Q: What is the target, and where does the binder sit?

A: It is a DUF192 domain-containing protein from Ramlibacter. A 70-residue minibinder pairs its first strand with a strand near the target's C-terminus and covers the neighboring surface. All structures and binding effects here are computed predictions, not measurements.

Q: The target sequence is: MNLVRCKFTIDGHELDAYVARSDEQRALGLMHVAELGDNEGMLFVCDECEVQSFWMKDTPVALSIAFLDEDGTVLHTEDMEPHSLDSHTCEHEVRYVLEVPQGWFAERGIGAGARVEGPTFLPAAELSEGTRAPVPD

The starting binder is: GEAWLYFFDEDNKLLSSEESLKIYEENEDKILKEVVEEMEIIKEEGGDVPFIIVVDIEGEDIYILVILEN

This is the structural model for those sequences.
């Protein structure tokens, strides 16, 4: 199973993130990943906009998590400890969650209100730039 | 069914509909093969979300956001 990797920017800071889009990819996350590069992360794209709950089960790399609104705006961030079964959540319903190396946000002054940009967060004004293609049912 | 494709260059710049259509028409088989392969993975693994594929076009990675229609 191969995850696509995309460049994202958060307030002008570059992050190379894997994109987890299937149920299986999201469930696995960064479990059993021994190392994560200094500017690597994972964007979770959830099927439903709801209160999401994340943990660090079997996850050896210390991470920080950001909960994002539909526009890619950071709503809330937390630090998460390796292997912890503590639940991390946000009061807001969200579809997008971003994990990065622990401290990555704080070191760059990124908090609530910061904007994530990248292919996933296509502004509504740009929807006219699409090309239609036929695909199997 | 049908899909909407949104093309981005390596620097996250959304390409215009005119430029995107040209790339699509010149690389249709390659692009559709990747779209279908990813659709099959998502069908097997569960989920129903827009997804991103990456195709190499003339030595440049082009990122394509795929939004499926019913």
């Amino acid at each position: 199973m191969n995850l696509v990797r995309c460049k994202f920017t958060i307030d002008g800071h570059e992050l190379d993130a894997y994109v987890a889009r299937s149920d299986e990819q999201r469930a696995l996350g960064l479990m059993h990943v021994a190392e994560l590069g200094d500017n690597e992360g994972m964007l979770f794209v959830c099927d439903e906009c709801e209160v999401q709950s994340f943990w660090m089960k079997d996850t050896p790399v210390a991470l920080s998590i950001a909960f994002l609104d539909e526009d890619g705006t950071v709503l809330h961030t937390e630090d998460m400890e390796p292997h912890s079964l503590d639940s991390h959540t946000c009061e807001h319903e969200v579809r997008y969650v971003l994990e990065v190396p622990q401290g990555w946000f704080a070191e760059r002054g990124i908090g609530a209100g910061a904007r994530v940009e990248g292919p996933t967060f296509l502004p509504a004004a740009e929807l006219s730039e699409g090309t239609r293609a036929p695909v199997p049912d | 069914g049908e899909a909407w494709l949104y093309f981005f260059d390596e620097d996250n710049k959304l390409l215009s509909s005119e430029e995107s259509l040209k790339i699509y028409e010149e690389n249709e088989d390659k692009i559709l093969k990747e779209v279908v392969e990813e659709m099959e993975i998502i069908k097997e693994e569960g989920g129903d979300v827009p997804f991103i594929i990456v195709v190499d076009i003339e030595g440049e990675d082009i990122y394509i956001l795929v939004i499926l229609e019913n």

Binder W4, in the first strand, lies against target G130, T131 and R132, while helix residue L32 grazes target A133 and P134. What does W4D/L32V do?

A: It is predicted to be deleterious. D4 forms a salt bridge with target R132, which may not replace the broad packing of the tryptophan ring.

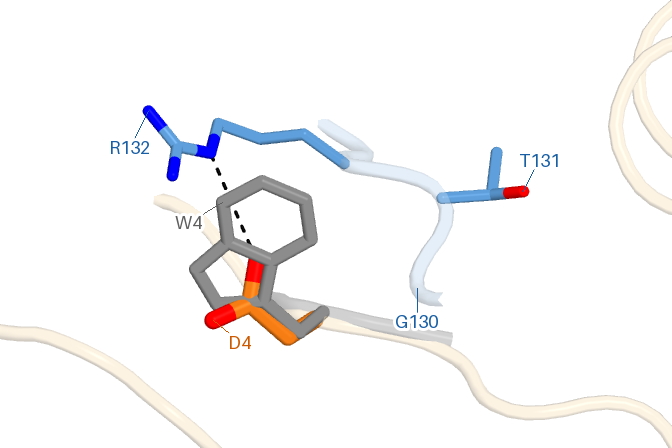
W4D is shown with target G130, T131 and R132, the old side chain gray, the new orange and the target blue. Dashes in these pictures mark polar contacts in a single prediction; some don't hold up in repeat predictions, and the text doesn't count them.

Q: What about E2A/Y24F/P50Y? E2 salt-bridges target R132, Y24 in the helix covers target T131 and A133, and loop residue P50 brushes target R21.

A: The calculation disfavors it. F24 keeps its packing, but A2 loses the bridge, and binder V49, beside the replaced proline, loses contacts. Either loss could matter.

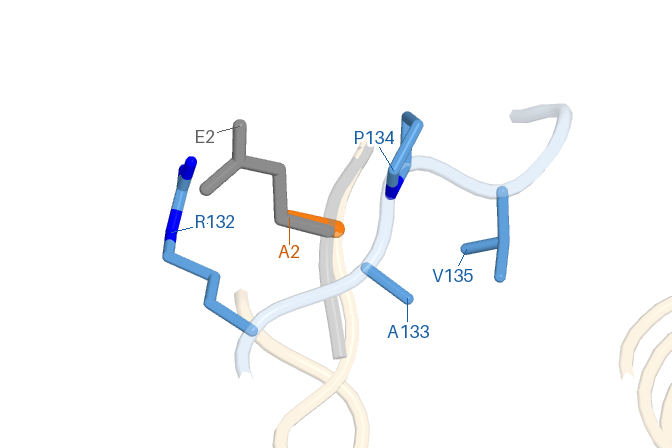
E2A appears beside target R132 through V135.

Q: A3 pairs backbones with target A133 and touches target V135. On the other strands, F51 meets target R21 and Y63 meets target C6. How does A3L/F51M/Y63K fare?

A: It is a far poorer predicted binder, with no reliable placement. Leucine may crowd the strand pairing, though any of the changes could be responsible.

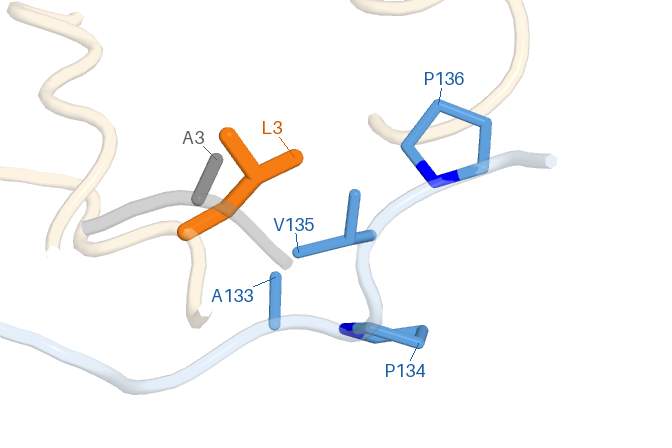
A3L is drawn with target A133 through P136.

Q: And D11N/S17I? Loop residue D11 salt-bridges target K7, and S17 in the helix contacts target E129.

A: It is expected to hurt. I17 keeps serine's contacts, while neutral N11 gives up the bridge, the likelier cost.

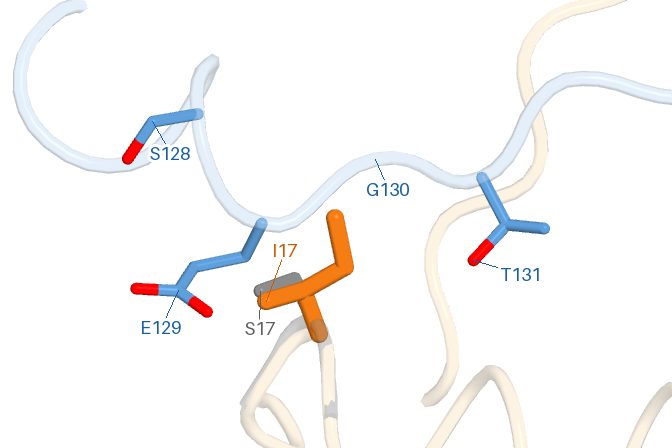
S17I is shown near target S128 through T131.

Q: E10's backbone hydrogen-bonds to target K7, G47 skims target D23, R26 and D47, and L68 grazes target V135. What of E10W/G47D/L68K?

A: It is expected to reduce affinity. Backbone hydrogen bonds from binder positions 10, 46 and 48 disappear. Plausibly, the new aspartate is repelled by the target's acidic patch.

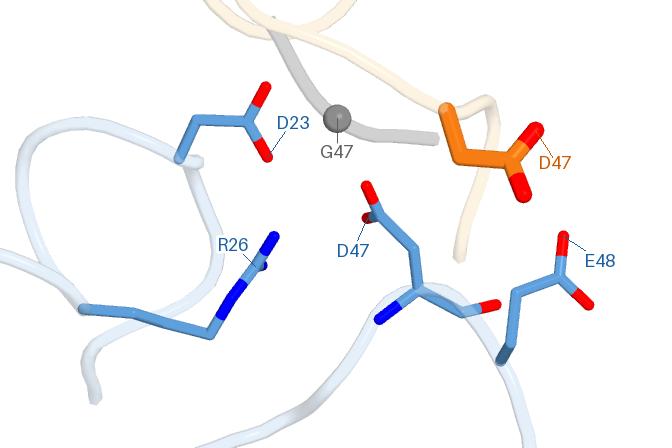
G47D appears with target D23, R26, D47 and E48.

Q: Loop residue L14 rests on target L122, E126 and E129, and Y63 on target C6. What does L14K/Y63D give?

A: A better predicted binder, which becomes the current lead. K14 still packs against target L122 and E126, while D63 sits loosely by target C6, K7 and P119. Both new charges have opposite charges nearby, which may explain the gain.

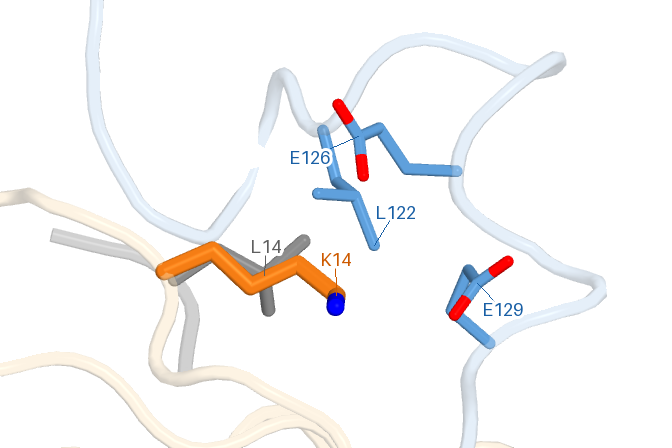
L14K is drawn with target L122, E126 and E129.

Q: In that lead, E2 and D11 salt-bridge target R132 and K7, and S17 hydrogen-bonds to the backbone of target E129. How about E2Y/D11N/S17N?

A: It is predicted to be neutral, so the lead stays. Y2 lies on target R132 and P134, and N17 on target E129, perhaps offsetting the lost bridges.

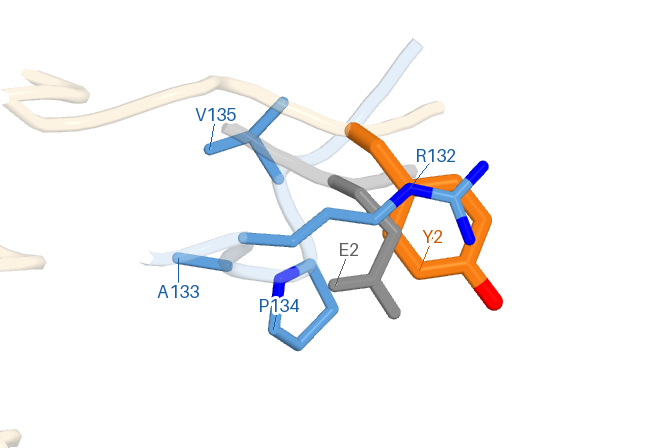
E2Y is shown beside target R132 through V135.

Q: What if E2, bridging target R132, changes along with second-strand I53, which grazes target V4, in E2Y/I53T?

A: The calculation disfavors this design. Y2 again covers target R132 and P134, and T53 still grazes target V4. Binder G47 loses a hydrogen bond, but it does so in the neutral design too, so the contacts offer no clear explanation.

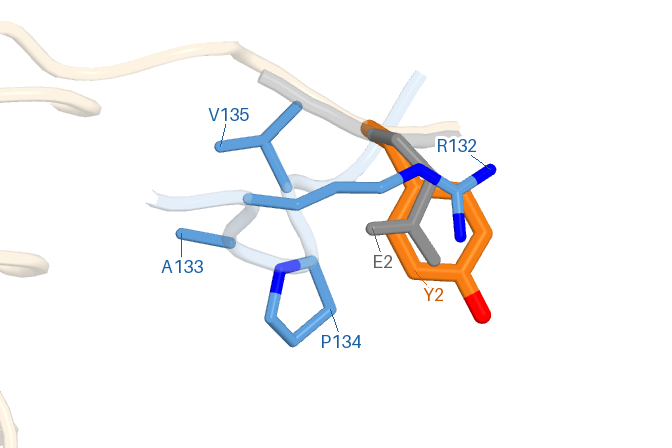
E2Y appears with target R132, A133, P134 and V135.

Q: Consider E10I/I52R. E10's backbone bonds to target K7, and I52 nestles against target V4, C6 and P119.

A: It is predicted to be strongly deleterious, and no dependable complex emerges. A long, charged arginine probably fits that nonpolar patch badly, though E10I may contribute.

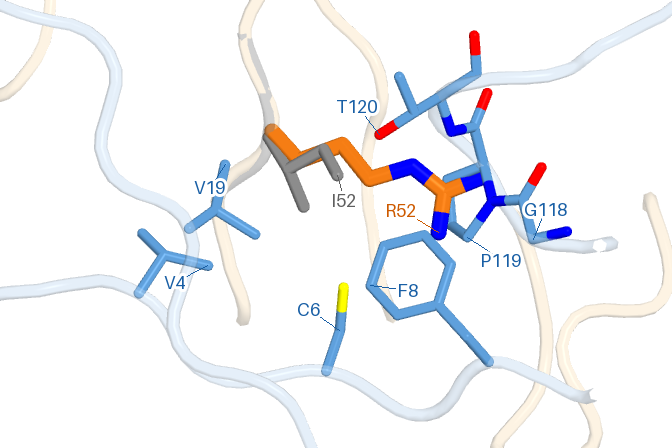
I52R, laid onto the earlier design's pose, is shown among target residues including V4, C6 and P119.

Q: E2 and E69 both salt-bridge target R132, and third-strand L65 touches target P119 and L122. What happens with E2L/L65R/E69Q?

A: It is expected to reduce affinity sharply, and the binder's position becomes uncertain. Removing both acidic partners of target R132 could be the cause, as could putting a charge against nonpolar residues.

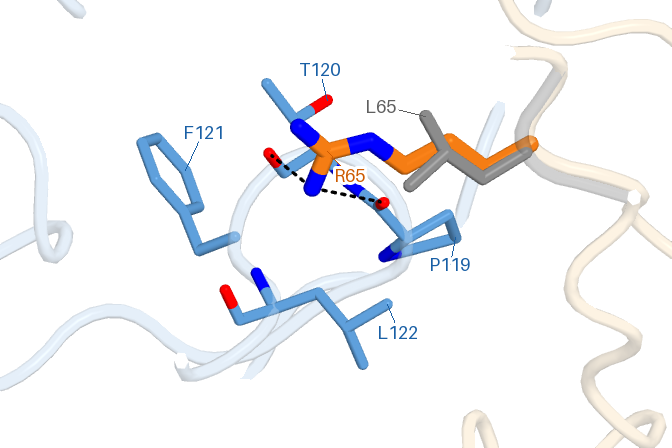
L65R is drawn with target P119 through L122.

Q: And E2Y/N12G/V54S? E2 bridges target R132, loop residue N12 hydrogen-bonds to the backbone of target K7, and V54 brushes target V4 and R5.

A: The calculation favors it, making it the current lead. Y2 covers target R132 and P134, G12 makes a backbone hydrogen bond with target G118, and binder F8 also reaches G118. Glycine's flexibility may let the loop settle there, but no change can take sole credit.

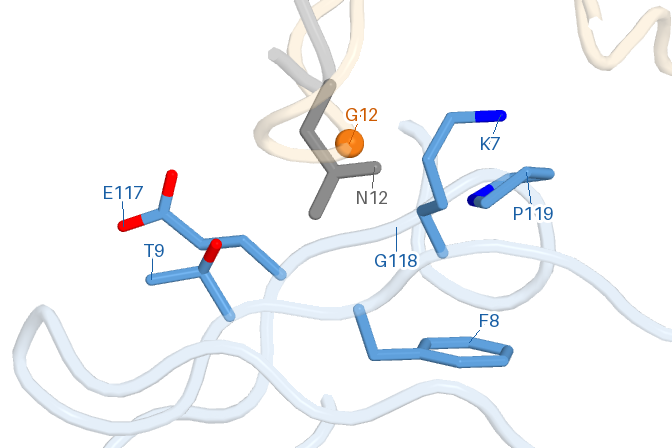
N12G appears with target K7 through T9 and E117 through P119.

Q: A3 pairs with target A133, K14 contacts target L122, E126 and E129, and helix residue L21 skims target T131. What of A3N/K14A/L21Q?

A: It is a much poorer predicted binder, without a trustworthy pose. As with A3L, a larger residue may disrupt the strand pairing, although shortening K14 could also cost contacts.

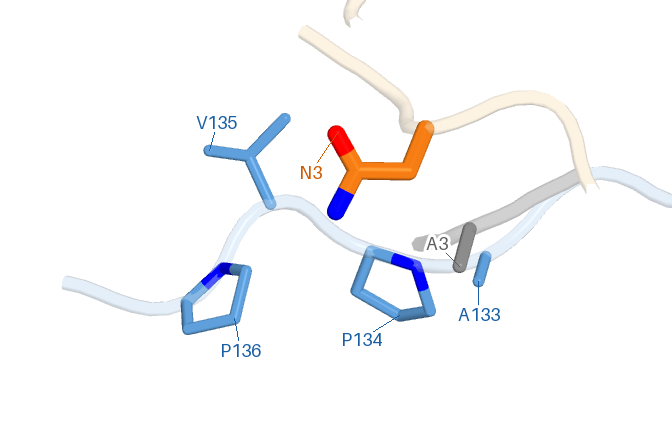
A3N is shown beside target A133 through P136.

Q: Y2 rests on target R132 and P134, and I53 grazes target V4. How does Y2E/I53T compare?

A: It is expected to hurt. E2 regains its bridge but loses the ring's packing. Since I53T accompanies a setback whichever way position 2 changes, threonine may be weakening the binder's own fold.

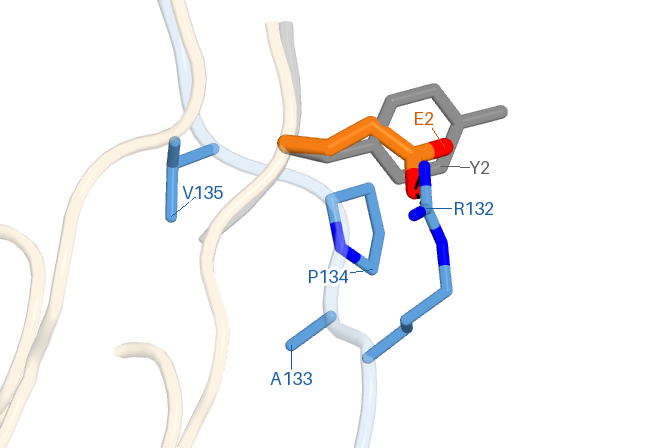
Y2E is drawn with target R132 through V135.

Q: F8 lies against target G118, P119 and L122. D63 now touches target C6 and holds target K7 by a salt bridge and a hydrogen bond to its backbone. What about F8Y/D63F?

A: The calculation strongly disfavors it. Y8 hydrogen-bonds to the backbone of target P119 but leaves G118 and L122. F63 spreads over target V4, R5 and C6, apparently a poor trade for aspartate's polar contacts.

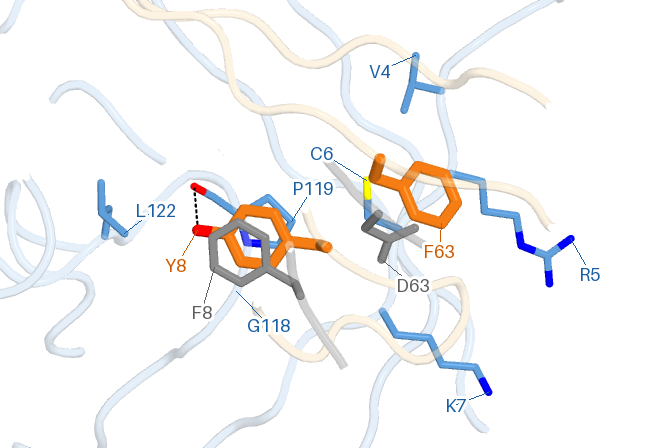
D63F and F8Y appear with target V4 through K7, G118, P119 and L122.

Q: Starting from those same contacts, what does F8L/D63K do?

A: It is predicted to be deleterious. L8 retains only target P119, and K63 touches target V4 instead of C6 and K7. Reduced packing and the reversed charge are both plausible causes.

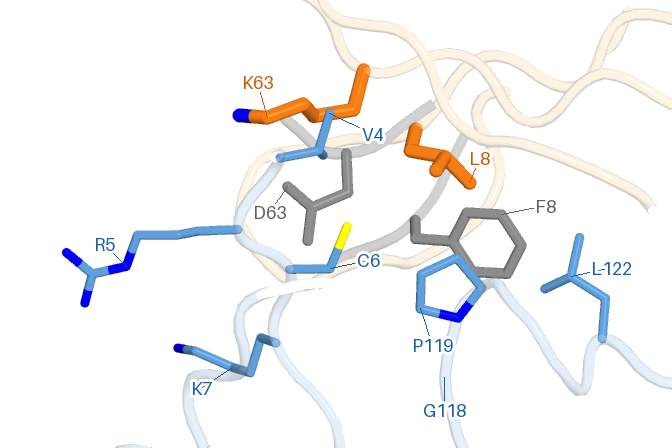
D63K and F8L are shown with target V4 through K7, G118, P119 and L122.

Q: In the helix, S17 hydrogen-bonds to target E129 and M39 touches target V135, while loop residue G47 has no steady partner. How does S17N/M39R/G47L fare?

A: It is expected to enhance affinity and becomes the current lead. N17 rests on target E129, R39 hydrogen-bonds to the backbone of target P136 and D137, and L47 packs against target R21 and S22. Arginine may suit the target's acidic tail, while leucine adds contact without the charge of the earlier G47D. Their separate contributions are unknown.

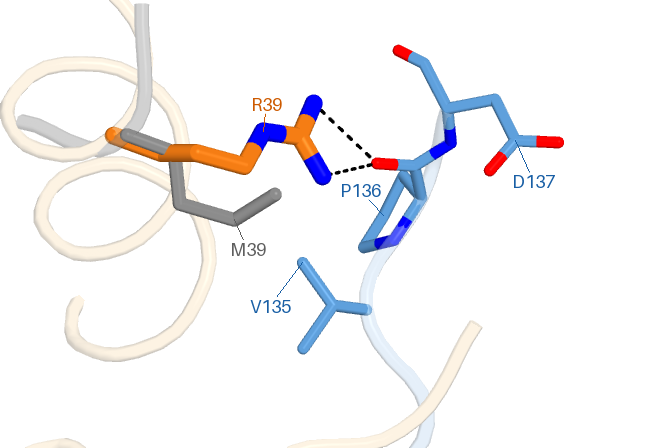
M39R is drawn with target V135, P136 and D137.

Q: Which design is best overall?

A: That one, a far better predicted binder than the start, carrying E2Y/N12G/L14K/S17N/M39R/G47L/V54S/Y63D: GYAWLYFFDEDGKKLSNEESLKIYEENEDKILKEVVEEREIIKEEGLDVPFIISVDIEGEDIDILVILEN

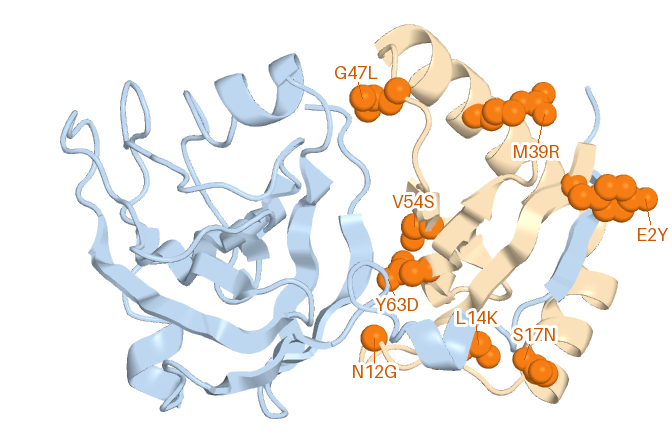
The whole final complex shows the target pale blue, the binder pale orange and side chains that differ from the start as orange spheres.

Q: What does this target want from a binder?

A: The predictions favor backbone pairing of binder G1, A3 and L5 with target V135, A133 and T131, flanked by aromatic rings at binder positions 2, 4, 6 and 8. They favor nonpolar I52 and L65 against target V4, C6, P119 and L122, and complementary charges around them: K14 near target E126, D63 at target K7 and E69 at target R132. Flexible G12, hydrogen-bonding R39 and nonpolar L47 extend the binder's contacts.

Because the changes come in groups, lessons about single positions are inferences. The predictions argue against enlarging binder A3, replacing W4 or F8, putting arginine at 52 or 65, making position 53 polar, or giving up the acid at 63.